# Fitting a Helical Minibinder to a Kordia Lipoprotein

A protein surface that mixes exposed aromatic rings with lysine and arginine poses a chemical problem: a binder must cover the nonpolar groups without stranding the charges away from water. A lipoprotein from Kordia presented such a site, spread over several strands, their loops and a helix, to a minibinder of 69 residues.

Target sequence: MKKLLLIFTVVVIVACKDKKETENKNIESIKTPKTEKISLGYPEIQKFSKQITFLREEIHDFSEDIEIEEIGVVEGEKLETYNFLFYVGDNTNLELLSKYTLALMLYPEDKEVLLSSKDKKRGFIVKSVKCKIMREGKYPVVVFPDYNIGFKKIKMAKAYLYNKDGILNPNKQKLIIKEFSL

Starting binder sequence: NILRDLAYILIERLEDQVAASGGRGEEKRRAKRRMIRELKRFLAELEAGEADIEEAAELIDEAIKLAEQ

The predicted pose of the binder on its target:
Amino acid sequence: MKKLLLIFTVVVIVACKDKKETENKNIESIKTPKTEKISLGYPEIQKFSKQITFLREEIHDFSEDIEIEEIGVVEGEKLETYNFLFYVGDNTNLELLSKYTLALMLYPEDKEVLLSSKDKKRGFIVKSVKCKIMREGKYPVVVFPDYNIGFKKIKMAKAYLYNKDGILNPNKQKLIIKEFSL
Amino acid sequence: NILRDLAYILIERLEDQVAASGGRGEEKRRAKRRMIRELKRFLAELEAGEADIEEAAELIDEAIKLAEQ
């Protein structure tokens, strides 16, 4: 339970040293995992030409068996598209996670930027992807690819895990992401 | 309200599945019937639960009415 807070604290401390001397390499060294063997058999994520930005979250574990350690976002190849990277924790049951669908709801700071009247009335956009376990080096990661987002200021986002048989078990399946800019 | 959020997510996913069914004809009608069946199943499970369901149920009922057009 407390491992996420310790790992998060270490990442924040290194990020607070964000000077020119705090190199991208330091960020990579913070990610050195203890679970080296769990990435075998999963495909490596694509190489991104742009830098990954890490987001702040109020981590609320999806279940005892599914933990999200970090969430990153990186610009996609197409205009106004983004990839979200959900790095999973050491205690995550990857086989279980692969049976779920991940939904990501994004609330813009100003809902008037939303294009459709339906989206303006509800105040968010939402997309879902079936969880596909991939890896970055030895870190397991779920990639949410090619999210088309026509606005830059997000006041909050929500992530949900569900499957067709378990959509009506809503408890313990929410993660809240604090405001961020794309 | 988690149940409302899940209703929005389910509706969006099912509408996407109908849109992906190739547009018109029998395949689209079958996709809409599947969507209506899934929405009615979700509504029945909400009504069997002990949670505050009213916002979710209203969203589901409206989505069913639109799909029946």

Every structure and binding effect described here was computed, not measured. Each mutant carried one swap in the binder and was compared with the running best, initially the starting design.

## Helix 1 and the target's strands

Glu12Pro removed a glutamate that formed salt bridges with target Lys118 and Arg122 and lay against Val126. This mutant was predicted to be a weaker binder than the running best. No reliable bound structure emerged, but proline lacks both the negative charge and the backbone NH that a helix uses for hydrogen bonding, and either loss could have mattered.

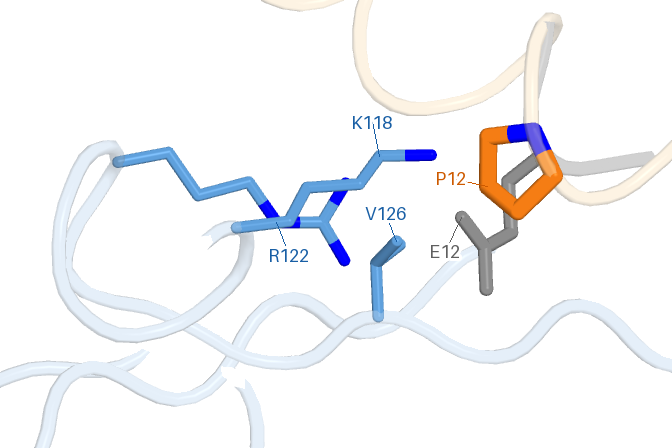
Glu12Pro near target Lys118, Arg122 and Val126, with the old side chain gray, the new one orange and target residues blue. Throughout, dashed lines are the polar contacts of just the one model drawn; the text goes by what most predictions agree on, which may be fewer bonds.

Asp5Arg replaced an aspartate that paired with target Lys158, hydrogen-bonded to Tyr160 and rested on both Met105 and Tyr160. Relative to the running best, predicted binding deteriorated sharply. The mutant could not be placed with confidence, plausibly because a long cation now faced the lysine.

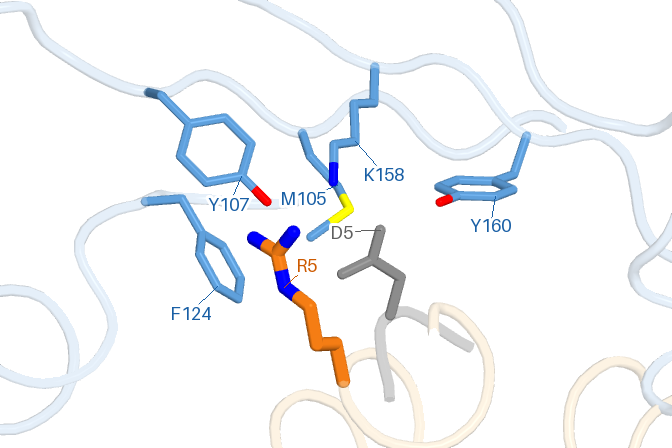
Asp5Arg laid onto the earlier pose, beside target Met105, Lys158 and Tyr160.

Leu10Trp enlarged a side chain that touched target Ile167. The modelled interface was far less favorable than that of the running best. Its geometry remained uncertain, although the rigid indole may have been too bulky for the available space.

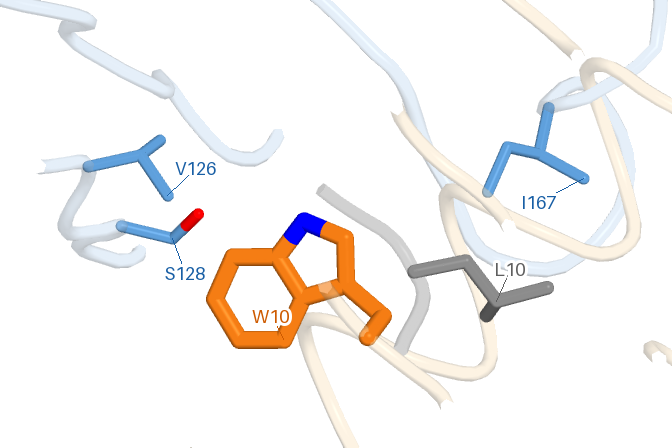
Leu10Trp superimposed on the earlier pose, with target Val126, Ser128 and Ile167.

Asp5Phe put an aromatic ring in place of the aspartate that contacted target Met105, Lys158 and Tyr160. Computed affinity fell far below that of the running best, and no dependable pose was found. Nonpolar surface apparently could not substitute for the salt bridge and hydrogen bond, so loss of the carboxylate could explain both swaps here.

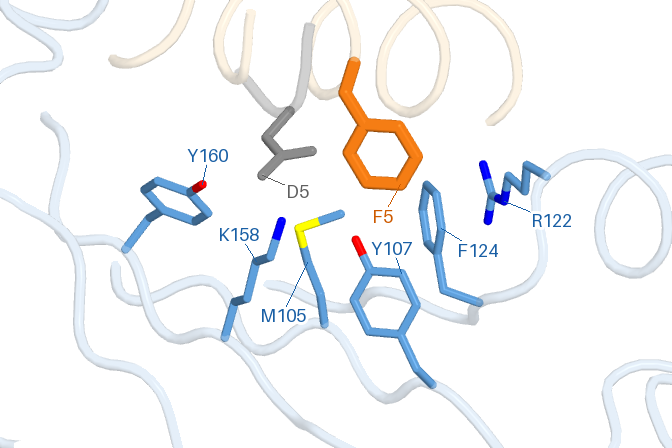
Asp5Phe laid onto the earlier pose, near target Met105, Tyr107, Lys158 and Tyr160.

Ile9Lys introduced a charge where isoleucine sat against target Ala103, Met105, Tyr160 and Tyr162. The mutant was predicted to be a much weaker binder. Its placement was unresolved, but burying an ammonium group in this largely nonpolar patch would probably have been costly.

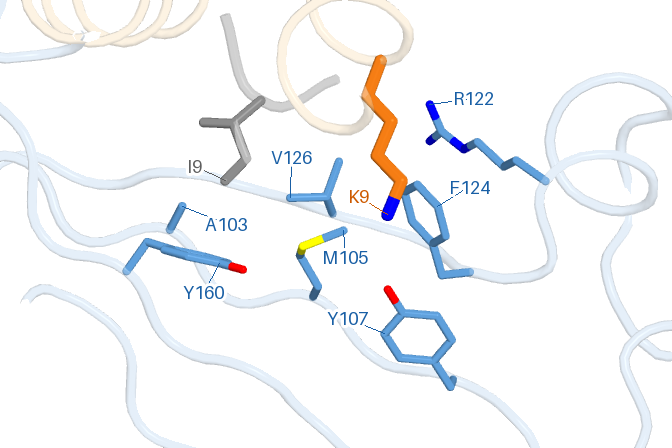
Ile9Lys superimposed on the earlier pose, with target Ala103, Met105 and Tyr160.

Tyr8Phe removed the hydroxyl from a ring that leaned on target Arg122 and Phe124. Predicted binding was essentially unchanged, and the swap was not kept. Although the binder shifted, phenylalanine retained both contacts, suggesting that the hydroxyl contributed little.

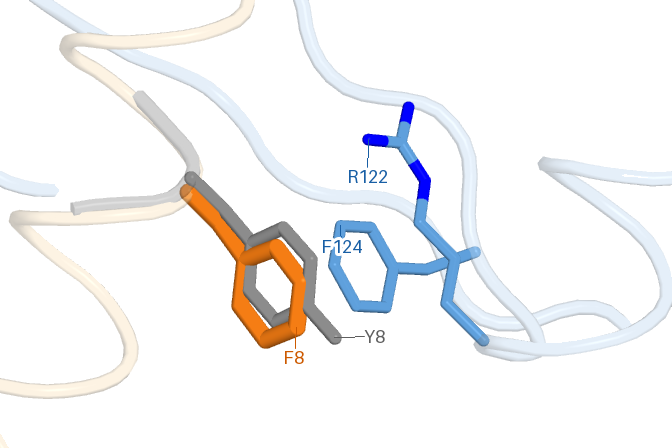
Tyr8Phe beside target Arg122 and Phe124.

## Helix 2, behind the contact face

Lys28Leu changed a residue with no persistent target contact. The modelled interface was far more favorable, and this mutant became the running best. Leu28 made no lasting contact either, but the binder shifted: its Ile2 reached target Tyr160, its Leu10 and Ile64 met target Tyr162, and its Arg4 no longer lay near the like charge of target Lys158. Leucine may have stabilized or adjusted the helical bundle, although the contacts did not establish how. All later mutants carried Leu28.

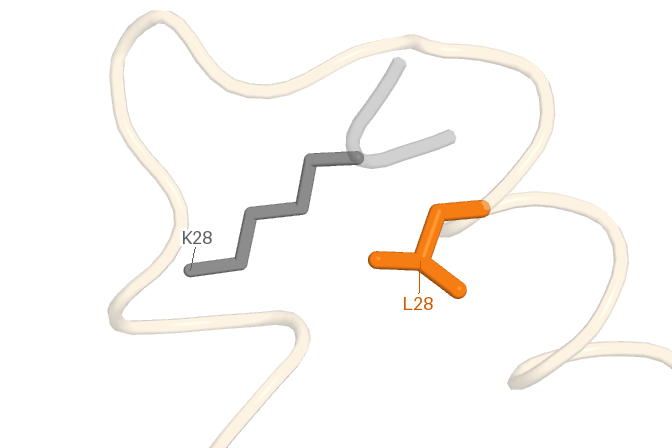
Lys28Leu with the old binder laid onto the new pose, and no target residue close enough to draw.

## Helices 1 and 3 around target Tyr162

Leu10His replaced a leucine that now rested on target Tyr162. Computed affinity decreased greatly relative to the running best. Histidine still touched that tyrosine, but nearby contacts changed, and binder Glu68 lost its hydrogen bond to target Thr101. Together with the tryptophan mutant, this suggested that an aliphatic chain fitted here better than a flat, more polar ring.

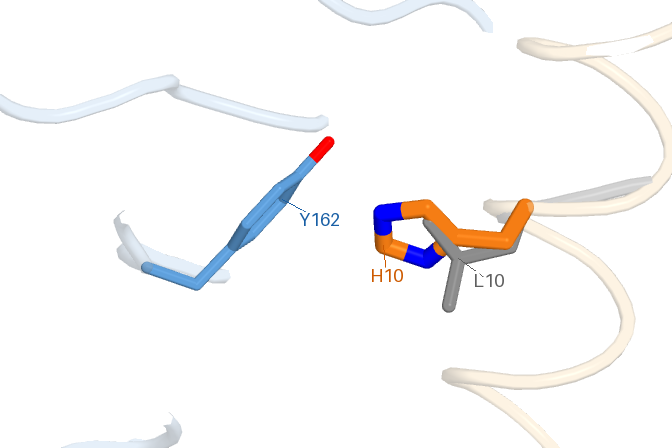
Leu10His beside target Tyr162, with the old binder laid onto the new pose.

Glu68Lys reversed a charge on helix 3, where glutamate paired with target Lys130, hydrogen-bonded to Thr101 and lay along Tyr162, Asn163 and Lys164. The mutant was predicted to bind much more weakly. No trustworthy complex was obtained, and repulsion from the two target lysines was a likely cause.

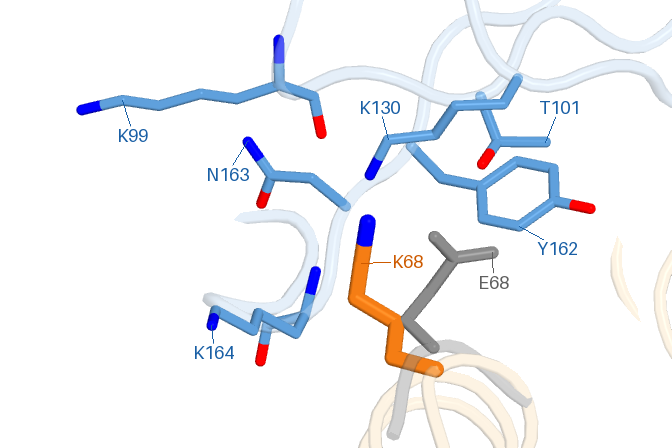
Glu68Lys laid onto the earlier pose, near target Thr101, Lys130, Tyr162 and Lys164.

Ile64Tyr altered a residue that contacted target Tyr162, Asn163 and Ile167. Predicted binding stayed about level with the running best, so isoleucine remained. Tyrosine touched target Tyr162, Lys164 and Gly166, while binder Ile2 gained packing and binder Glu68 lost its hydrogen bond. The gains and losses may have cancelled.

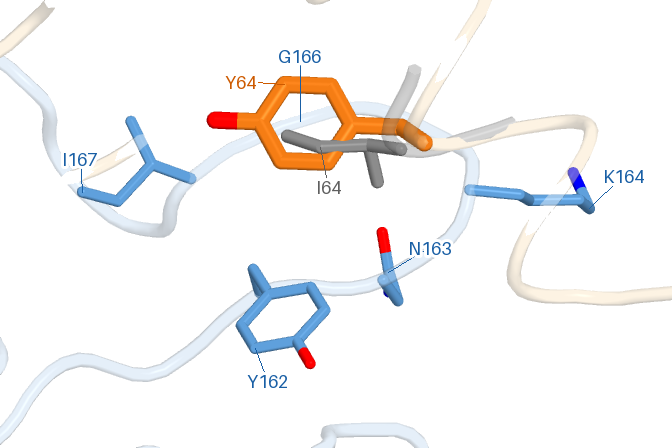
Ile64Tyr among target Tyr162, Asn163, Lys164, Gly166 and Ile167.

## The center and margins of helix 1

Glu12Met placed an uncharged chain where glutamate bridged target Lys118 and Arg122 and touched Val126. The modelled interface was far poorer than that of the running best, with no reliable pose. Since methionine suits a helix, the result pointed to the missing charge, a loss shared with the proline mutant.

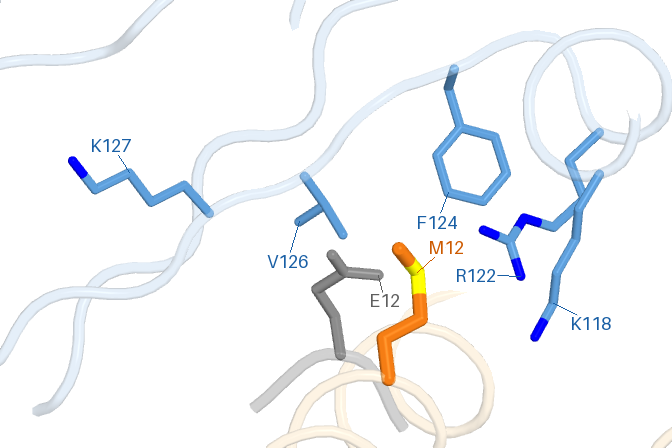
Glu12Met near target Lys118, Arg122, Phe124 and Val126.

Asp16Glu lengthened an acidic side chain that had no consistent partner on the target. Computed affinity roughly matched the running best, and the swap was set aside. Glutamate likewise found no regular partner, so its extra reach apparently mattered little.

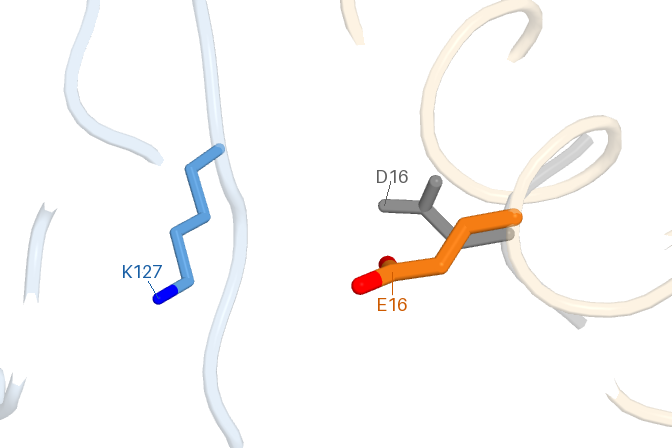
Asp16Glu near target Lys127.

Asp16Ser removed the charge from the same unpartnered aspartate. This mutant was predicted to be a weaker binder. Serine made no sustained contact, and binder Glu12 lost its salt bridge to target Arg122. Given the tolerance for glutamate, a negative charge here may have helped at a distance against this basic surface.

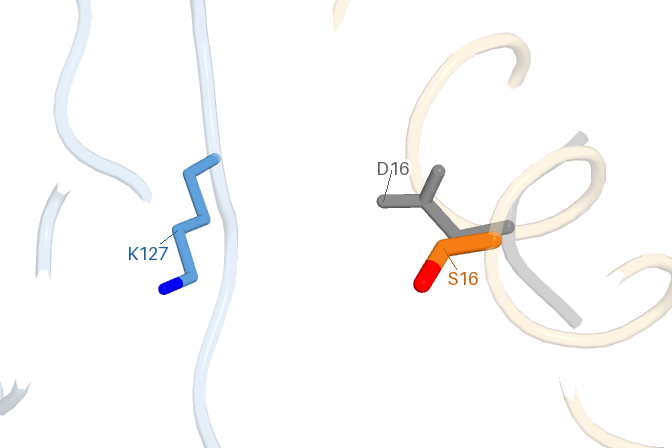
Asp16Ser near target Lys127.

Ile9Leu moved a branch in the side chain seated on target Ala103, Met105, Tyr160 and Tyr162. Predicted binding deteriorated severely. Leucine lost Met105 while retaining the other partners. As with lysine, the fit was probably disturbed, and this isomer suggested that shape mattered even when size and hydrophobicity were conserved.

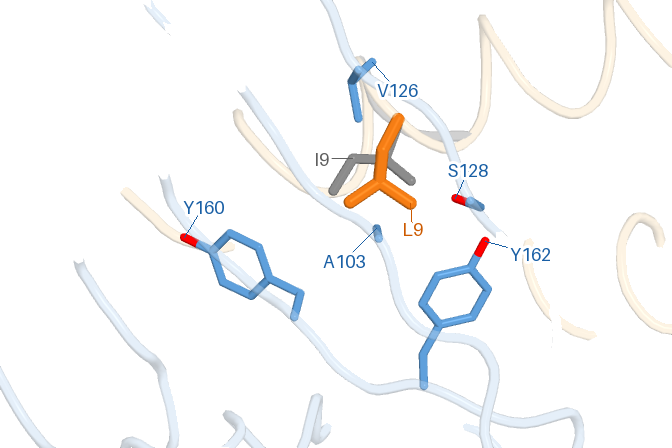
Ile9Leu near target Ala103, Tyr160 and Tyr162, with the old binder laid onto the new pose.

Glu12Lys reversed the charge paired with target Lys118 and Arg122, beside Val126. The computed interface was much less favorable than that of the running best. Lysine still lay on Val126 but formed neither salt bridge. All three swaps at this position were thus consistent with a need for the carboxylate.

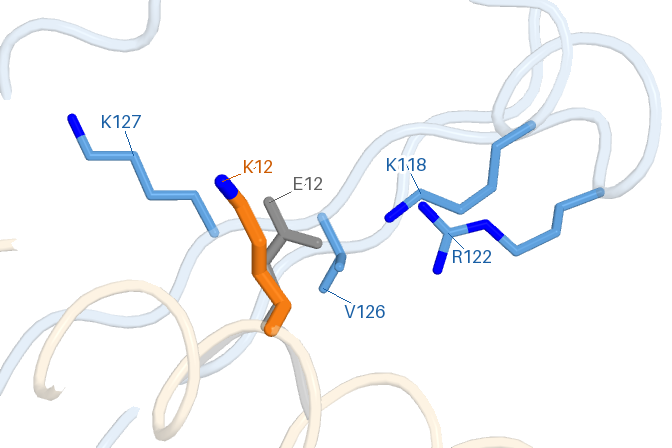
Glu12Lys beside target Lys118, Arg122 and Val126.

Arg13Asn shortened a residue that lay against target Ser128 and hydrogen-bonded to its backbone. Expected affinity was about that of the running best, and arginine was retained. Asparagine hydrogen-bonded to target Tyr162 instead, so one polar contact may have compensated for another.

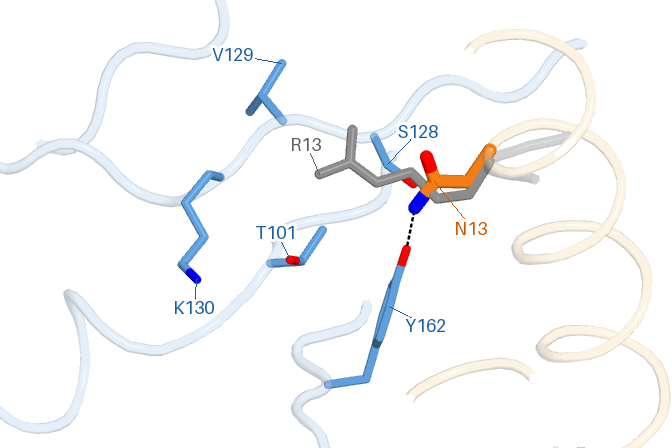
Arg13Asn near target Thr101, Ser128 and Tyr162.

Leu6Phe placed a ring where leucine touched only target Ile167. The mutant was predicted to be a stronger binder and became the running best. Phenylalanine kept Ile167 and also reached target Tyr160 and Tyr162, while binder Ile2 gained contact with Ile167. The broader nonpolar packing probably outweighed the losses elsewhere, which included the salt bridge between binder Glu68 and target Lys130.

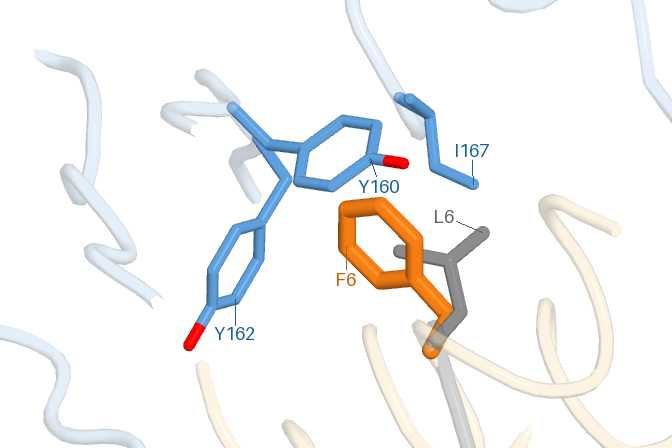
Leu6Phe beside target Tyr160, Tyr162 and Ile167, with the old binder laid onto the new pose.

## The whole interface

The best design overall combined Lys28Leu and Leu6Phe. It was predicted to bind far better than the starting design, and its interface was modelled with confidence.

Final binder sequence: NILRDFAYILIERLEDQVAASGGRGEELRRAKRRMIRELKRFLAELEAGEADIEEAAELIDEAIKLAEQ

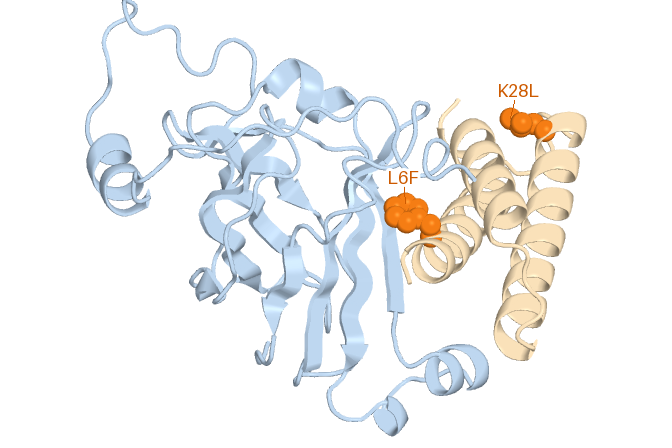
The final complex, with the target pale blue, the binder pale orange and side chains that differ from the start shown as orange spheres.

The predictions favored a closely fitted nonpolar center over target Tyr160 and Tyr162. On the binder, this meant isoleucine at position 9, phenylalanine at 6 and leucine at 10, supported by Ile2 and Ile64. Around that center they favored acidic side chains: binder Asp5 facing target Lys158 and Tyr160, binder Glu12 facing target Lys118 and Arg122, and binder Glu68 beside target Thr101 and Lys164.

The binder had more freedom at position 8 (tyrosine or phenylalanine), 13 (arginine or asparagine), 16 (either acid) and 64 (isoleucine or tyrosine). Leucine was strongly preferred to lysine at 28, despite lying outside the contact face. The predictions disfavored removing the negative charge at 5, 12 or 16, reversing it at 5, 12 or 68, placing tryptophan or histidine at 10, and putting lysine or even leucine at 9.